Side-chain swaps in a minibinder against 3-hydroxylacyl-ACP dehydratase

The target was 3-hydroxylacyl-ACP dehydratase from Betaproteobacteria.

Target sequence: MNIDRNWIAAHIPHQGSMCLLDHVASWDQERLLAIADSHLRLDNPLRAHGRLGAANGIEYAAQAMATHSALLATTQEGMQDMARPSAGFLASVRNTVFHVARLDDIAEALQIEVTCTHSEPNCILYQFAIHGRDSKKLLLNGRATIIIDASLVTNKGANPS

Starting binder: MRVYERKLPDDLTAVSIFEEKPEGLLLKAQEVYDKNGNLIRRVIIDAKTPIKEEDVIAIPISF

The two are predicted to dock like this:
């Protein structure tokens, strides 16, 4: 299955230029590796003062985690409860280390790896790391807590996701 | 403590909250407010490295 930008944009709640990922390079039940080049775009909506600060990598990781969750839900065997999707939101980010100041001067694609380290019905834990795809230079890493909440159906503004 | 605002689509406002350190700003939280000023999202962030003020972000909420 080719998980490109069109697929990602259709399955995560991000609009137009806010879809930061280009495609999924690989994934399985526990991890996903995404590729992005949007950090190089001047019209990246997360740029401030002409820069894309490294903390914006958290949003790249969040979109990769959302994509992973969407793939798991979409490819669950035969049982198609997709008419009532569970919504998750990023509740916290722990042990986050920025190894660079900004992303807009990383002259290569970004490689975003997210790994599910724990999964409960209402809570998912991920590790994340972002590297320069070709250099393998670590740019940022951390751990994230995703809370699963049904409020996405009726009030998208009620939760911090 | 240092607080930054940024407009988002749909009349939402992102607010980033930092602790000031000699070497820069340490990200502590990001919040999103609706057009009426209601807090609709908050992410608690335990960042271990500070960032420079010129690299301040507004993190859109995903999921």
């Amino acid at each position: 299955m080719n998980i490109d930008r069109n697929w990602i944009a259709a399955h995560i709640p991000h609009q137009g230029s806010m879809c930061l990922l280009d495609h999924v390079a690989s994934w399985d039940q526990e991890r996903l590796l995404a590729i992005a080049d949007s950090h190089l775009r001047l019209d990246n909506p997360l740029r401030a003062h002409g820069r894309l600060g490294a903390a914006n990598g958290i949003e790249y990781a969040a979109q990769a985690m959302a994509t992973h969750s969407a793939l798991l839900a979409t490819t669950q065997e035969g049982m198609q409860d997709m008419a009532r999707p569970s919504a998750g939101f990023l509740a916290s980010v722990r042990n986050t280390v920025f190894h660079v100041a900004r992303l807009d001067d990383i002259a290569e694609a970004l490689q975003i790896e997210v790994t599910c380290t724990h999964s409960e019905p209402n809570c998912i834990l991920y590790q994340f790391a972002i590297h320069g795809r070709d250099s393998k230079k670590l740019l940022l890493n951390g751990r994230a807590t995703i809370i699963i909440d049904a409020s996405l159906v009726t009030n998208k503004g009620a939760n911090p996701s | 403590m240092r607080v930054y605002e940024r407009k988002l689509p749909d009349d939402l406002t992102a607010v980033s909250i930092f602790e000031e350190k000699p070497e820069g700003l340490l990200l502590k939280a990001q919040e999103v407010y609706d057009k009426n000023g209601n807090l609709i999202r908050r992410v608690i962030i335990d960042a271990k490295t500070p960032i420079k003020e010129e690299d301040v972000i507004a993190i859109p909420i995903s999921f």

Every structure and binding outcome here was predicted from a model of the interface, not measured.

1. The first step combined K48R, I59L and F63Y. Binder Lys48 lay against target residues Asn95 to Val97, Ile59 grazed the target, and Phe63 packed against its Ala66, Gly88, Phe89 and Ile146. The variant was predicted to roughly match the starting baseline, which stayed. The pose shifted, and Arg48's added hydrogen bond to target Asn95 perhaps offset Tyr63's loss of steady contact.

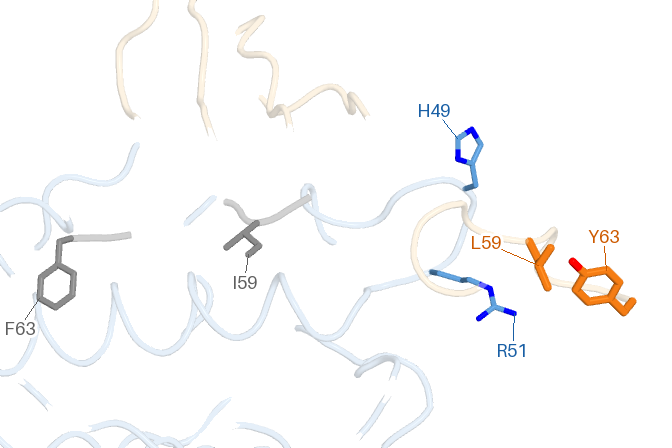
F63Y and I59L near target His49 and Arg51, with the old binder overlaid on the new pose; old side chains are gray, new ones orange and target residues blue. These views use one predicted model apiece and draw its polar contacts as dashes; the description keeps to bonds found in a majority of the models.

2. Next came R42D, I59M and P60Q. Of the three binder residues, only Pro60 had substantial contacts, with target Met18, Leu46 and Glu59. Predicted affinity fell, and the baseline stood. No reliable pose emerged to explain why.

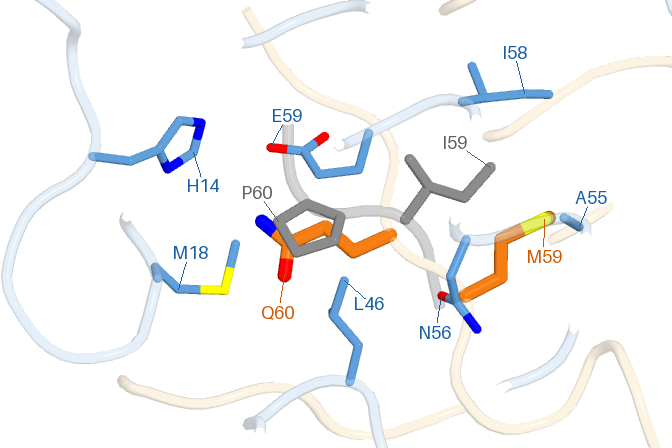
I59M and P60Q near target Met18, Leu46 and Glu59.

3. L27V and A47R changed two lightly touching binder residues, while P60A replaced that same proline. The modelled interface was plausibly far less stable, and the swaps were dropped. The binder could not be placed with confidence; losing proline's rigidity may have contributed.

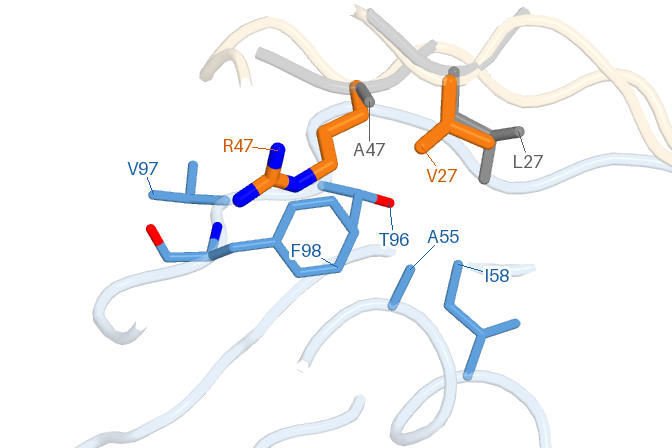
A47R and L27V near target Ile58, Thr96 and Phe98, overlaid on the earlier pose.

4. L27F enlarged a strand residue that brushed target Ala55 and Ile58, and F63Y again altered the terminal ring near target Ala66. This binder was predicted to underperform the baseline and was set aside. Its pose was uncertain, leaving the cause open.

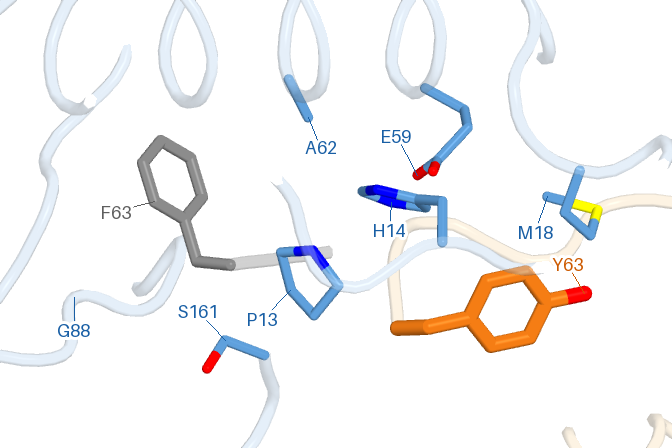
F63Y near target His14, Ala62 and Gly88, overlaid on the earlier pose.

5. I44M came with I57N. Binder Ile44 paired its backbone with target Ala91 and Val93, and loop residue Ile57 rested on target Asn56. The variant gained predicted affinity and became the baseline. Met44 kept the pairing, while Asn57 hydrogen-bonded to the backbone of target Leu46, Arg51 and Gly53 and packed against Ala48. An amide can satisfy exposed backbone groups as isoleucine cannot, a likely though unisolated source of the gain.

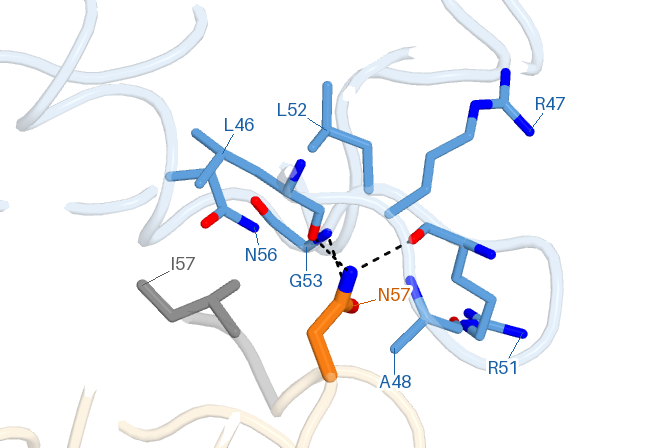
I57N near target Leu46, Arg51 and Gly53, with the old binder overlaid on the new pose.

6. M44Q changed that pairing residue again, and D55G removed a salt bridge to target Arg51 and packing against Ala101. The modelled interface was plausibly less stable, so neither was kept. Gln44 paired only with target Val93, and Gly55 made just glancing contacts. Weaker pairing and a looser loop could both have mattered.

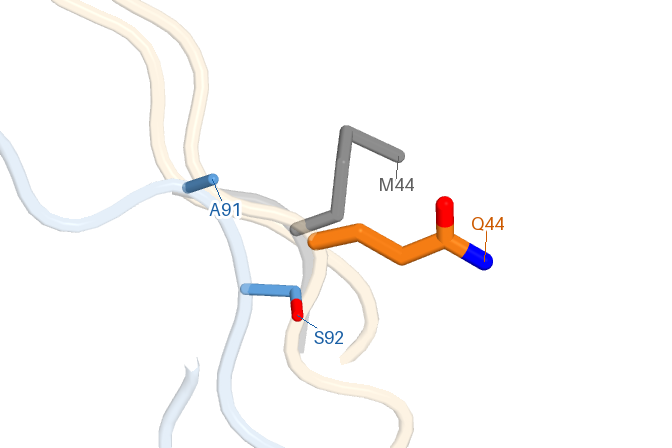
M44Q beside target Ala91 and Ser92.

7. M44E, D46F and A47E altered the paired strand and the loop after it. Binder Asp46 made backbone bonds with target Val93, Asn95 and Thr96, whereas Ala47 hardly touched. This binder was predicted to fall far below the baseline and was discarded. No dependable pose was found, but Phe46 could not have supplied Asp46's additional side-chain bond to the backbone of target Asn95.

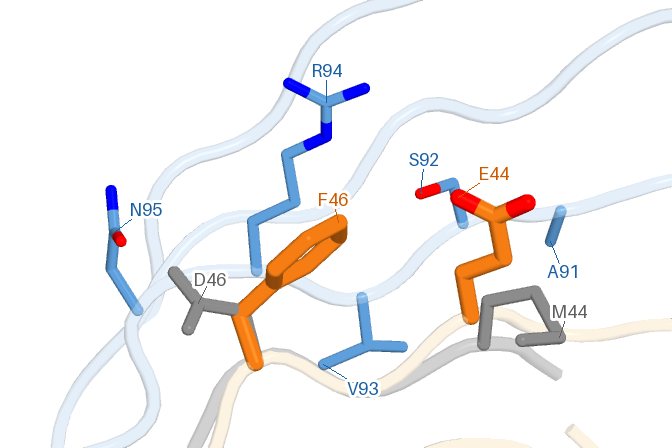
D46F and M44E along target Ala91 to Asn95.

8. L8I, E54V and N57R followed. Binder Leu8 was peripheral, Glu54 bonded through its backbone to target Arg51, and Asn57 held its three backbone partners. Predicted affinity dropped, and the baseline stayed. Val54 merely packed against target Arg51, and Arg57 bonded to target His49 instead, probably too long to fit where asparagine had.

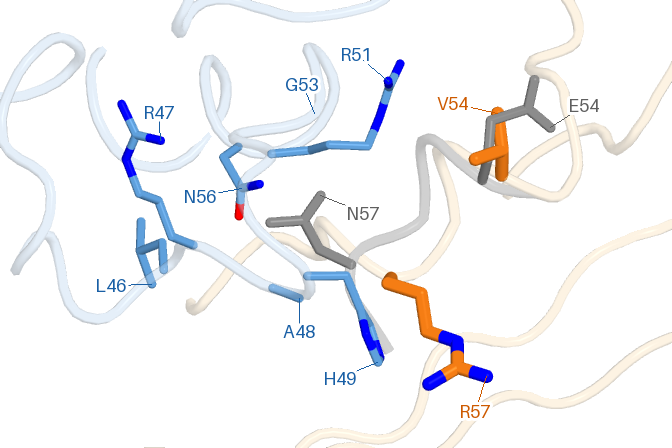
N57R and E54V near target Ala48, His49 and Arg51.

9. D46W and N57L replaced the two polar side chains that gripped target backbone, at Asn95 and around Arg51. The modelled interface was plausibly much less stable, and both were rejected. Trp46 kept the backbone pairing and packed against target Ser92 and Arg94, while Leu57 leaned on target His49. The packing apparently could not repay the lost side-chain hydrogen bonds.

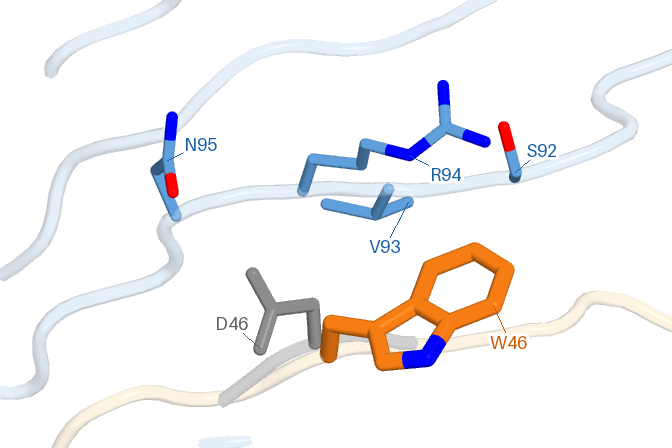
D46W along target Ser92 to Asn95.

10. E54N and D55N changed two acids that engaged target Arg51, and A58L changed a residue without steady contact. This binder was predicted to trail the baseline and went no further. Asn54 only brushed target Arg51, and Asn55 traded the salt bridge for a hydrogen bond, so a weaker hold on that arginine may have been the cost.

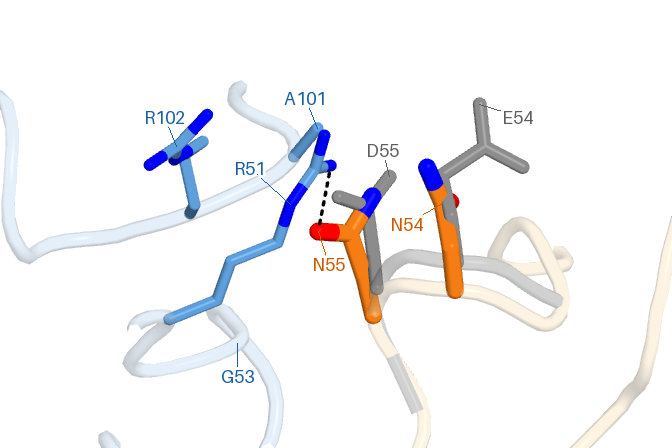
D55N and E54N near target Arg51, Ala101 and Arg102.

11. I51Q joined D55N and F63Y. Binder Ile51 packed against target Phe98, Asp55 held its salt bridge, and Phe63 by now had no steady contact. Predicted affinity rose, making this the baseline. Gln51 stayed on target Phe98, and Asn55 touched only lightly. Tyr63 settled against target Ala62, Met65, Ala66 and Ile146, hydrogen-bonded to Ser69 and paired backbones with Leu90. That seat probably helped, although steps 1 and 4 suggested it depended on the rest of the binder.

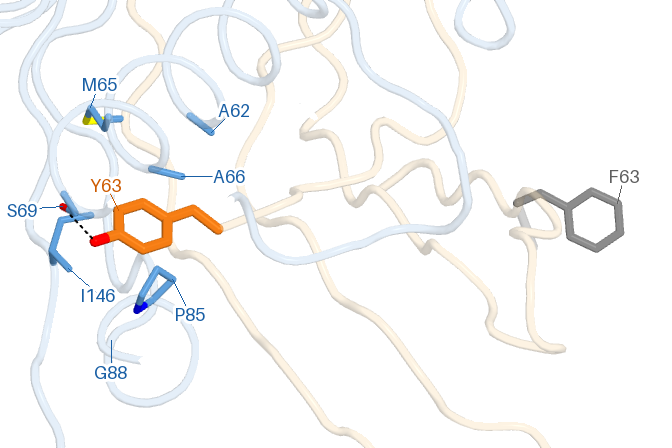
F63Y near target Ala62, Met65, Ser69 and Ile146, with the old binder overlaid on the new pose.

12. R6K, V43I and Y63L came next. Binder Arg6 bonded to the backbone of target Pro45 and Leu46, Val43 packed against target Leu90 and Ser92, and Tyr63 occupied its new seat. The modelled interface was plausibly less stable, and the baseline held. Ile43 kept its contacts, but Lys6 bonded only to target Pro45 and Leu63 left the seat. Arginine's extra donors and the aromatic ring were probably both missed.

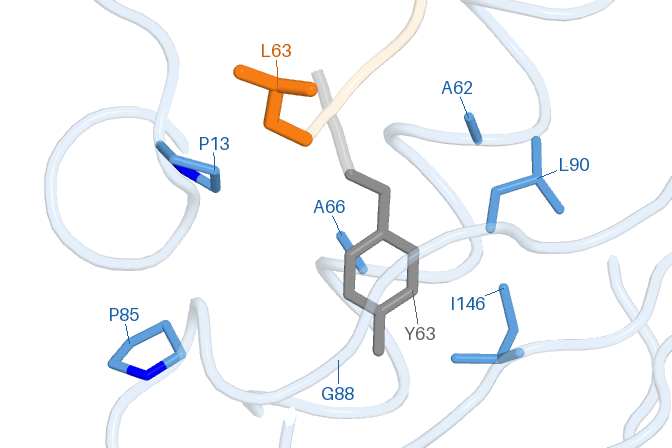
Y63L near target Ala62, Ala66 and Ile146.

13. M44F, K48H and Y63I changed the residue paired with target Ala91 and Val93, the lysine along target Asn95 to Val97, and the seated tyrosine. This binder was predicted to do far worse than the baseline and was dropped. Without a trustworthy pose, a preference for a ring at 63 remained just one possible explanation.

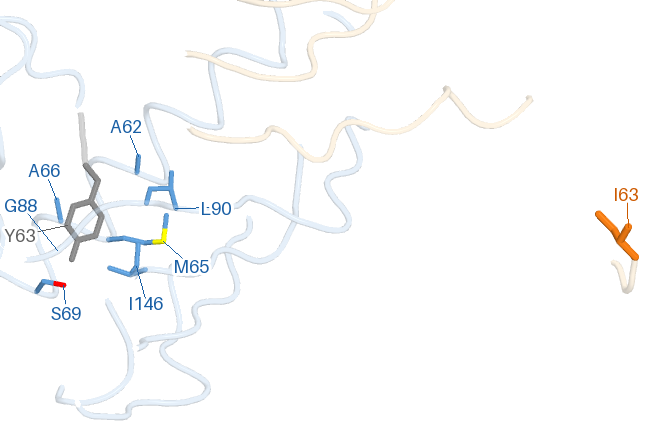
Y63I near target Met65, Ser69 and Ile146, overlaid on the earlier pose.

14. L12K, M44D and P60H altered a leucine that grazed target Gln15, the pairing residue, and the proline against target Met18 and Leu46. The variant gained predicted affinity and became the baseline. Asp44 kept both backbone partners, His60 packed against target Met18, Lys12 had no steady contact, and Tyr63 added target Gly88. These small changes did not clearly explain the gain.

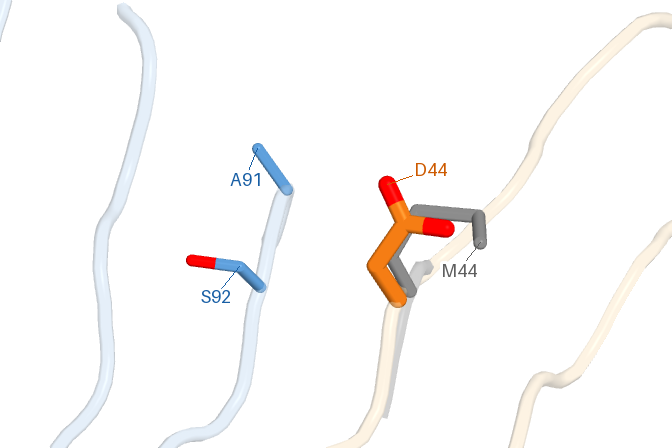
M44D beside target Ala91 and Ser92.

15. R2E, E5R and A58P changed three binder residues with no steady target contact. The modelled interface was plausibly more stable, and all three were carried forward. Pro58 packed against target Ala48 and Asn55 against target Ala101 and Arg102, though Tyr63's bond to target Ser69 was among the losses. Proline may have stiffened the loop in a useful shape.

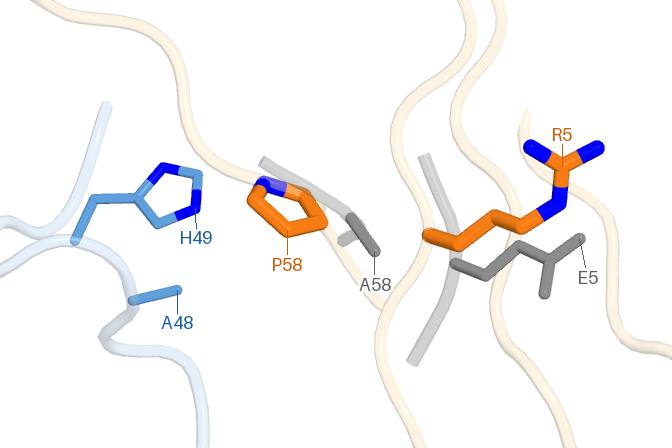
A58P and E5R, with target Ala48 and His49.

16. I45L and I61V changed two residues packed against target Ile58, the first also against Val93, while E54S changed one whose backbone bonded to target Arg51. This binder was predicted to underperform the baseline by a wide margin and was rejected. No pose was convincing, but the hydrophobic fit may have been sensitive to shape.

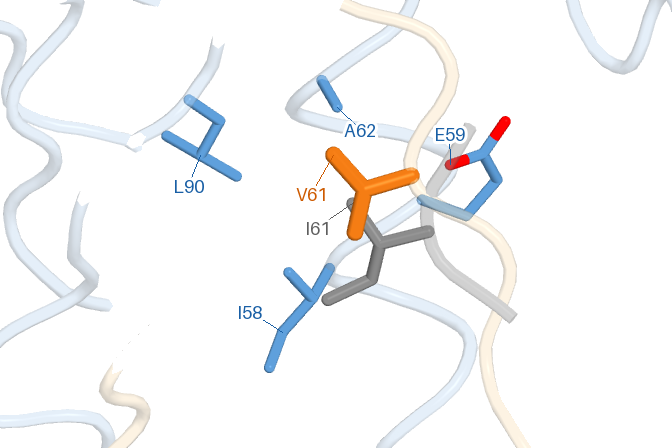
I61V near target Ile58, Ala62 and Leu90.

17. L27K, Q51R and E54R put positive charges at binder positions that had brushed target Ala55, packed against Phe98 and bonded to Arg51, respectively. Predicted affinity fell sharply, and the baseline stayed. The pose was unresolved, so repulsion from the target's Arg51 was only a guess.

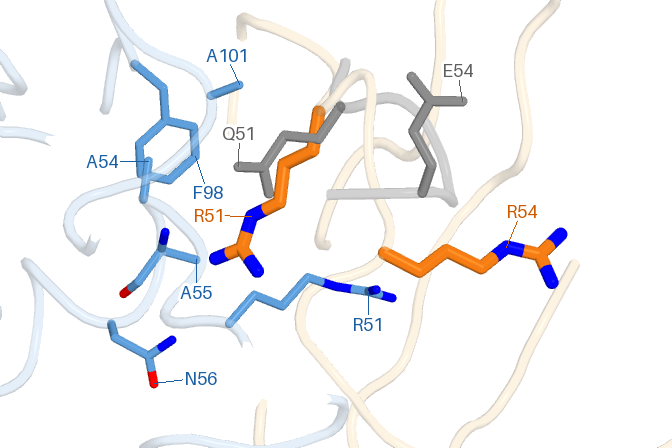
Q51R and E54R near target Arg51 and Phe98, overlaid on the earlier pose.

18. E2R and Q51I restored two starting residues, one away from the target and one on its Phe98, while P58G removed the ring against target Ala48. The modelled interface was plausibly far less stable, and none was kept. Ile51 still packed, but Gly58 scarcely touched, and binder Val56 and Tyr63 lost backbone bonds to target Arg51 and Leu90. Glycine may have loosened the whole tail.

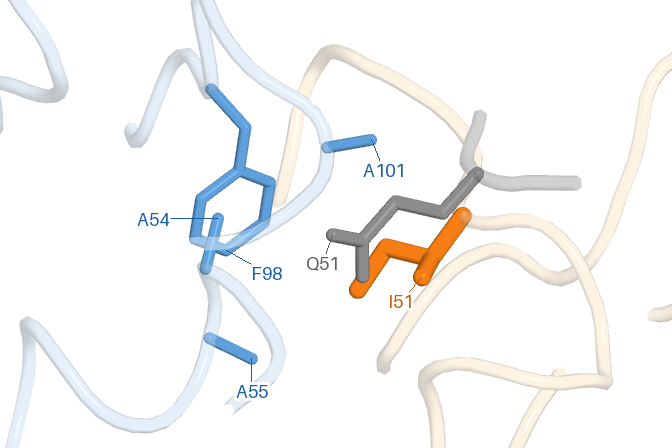
Q51I near target Phe98 and Ala101.

19. E54Q neutralized the residue whose backbone bonded to target Arg51, and H60F replaced a histidine that by now only skimmed target Met18, Leu46 and Glu59. This binder was predicted to underperform the baseline, which stood. Gln54 kept its bond and Phe60 packed against target Met18, but Asn55 lost target Arg102. Removing a negative charge near the target's arginines may have hurt.

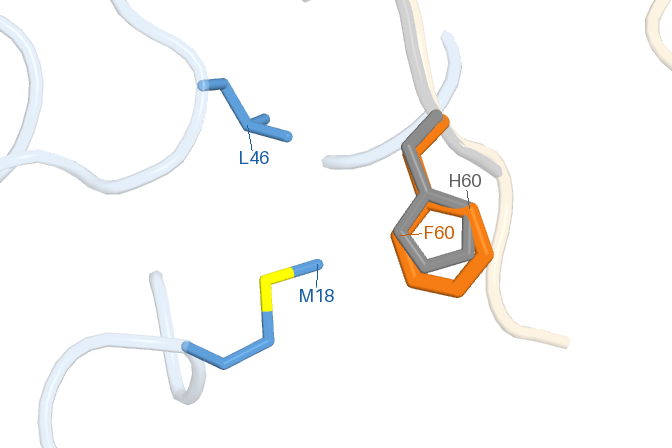
H60F near target Met18 and Leu46.

The best design came from step 15 and was predicted to bind far better than the start. It carried R2E, E5R, L12K, I44D, I51Q, D55N, I57N, A58P, P60H and F63Y.

Final binder: MEVYRRKLPDDKTAVSIFEEKPEGLLLKAQEVYDKNGNLIRRVDIDAKTPQKEENVNPIHISY

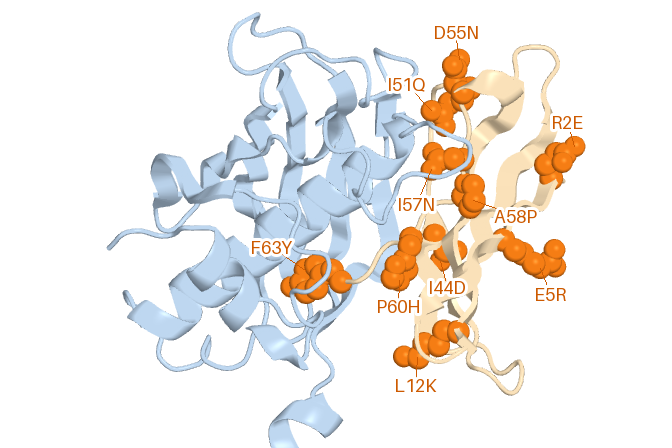
The final complex, with the target pale blue, the binder pale orange and side chains that differ from the start as orange spheres.

The predictions favored a binder that paired its backbone with target Ala91 to Thr96 through positions 44, 46 and 48, with the hydrophobic Val43 and Ile45 packed alongside and Thr49 and Gln51 on target Phe98. Side chains at 44 followed no simple rule. Arg6, Asp46 and Asn57 supplied polar groups that bonded to exposed target backbone. Around target Arg51, the models favored an acid at 54 and a loop stiffened by Pro58, while the salt bridge from 55 was dispensable. At the tail they favored Ile61 against target Ile58 and an aromatic Tyr63 against target Ala62, Met65, Ala66 and Ile146.

The predictions disfavored bulky or hydrophobic replacements at 46 and 57, glycine at 55 or 58, added positive charge near target Arg51, and aliphatic residues at 63. Because every step combined swaps, each of these preferences remained an inference.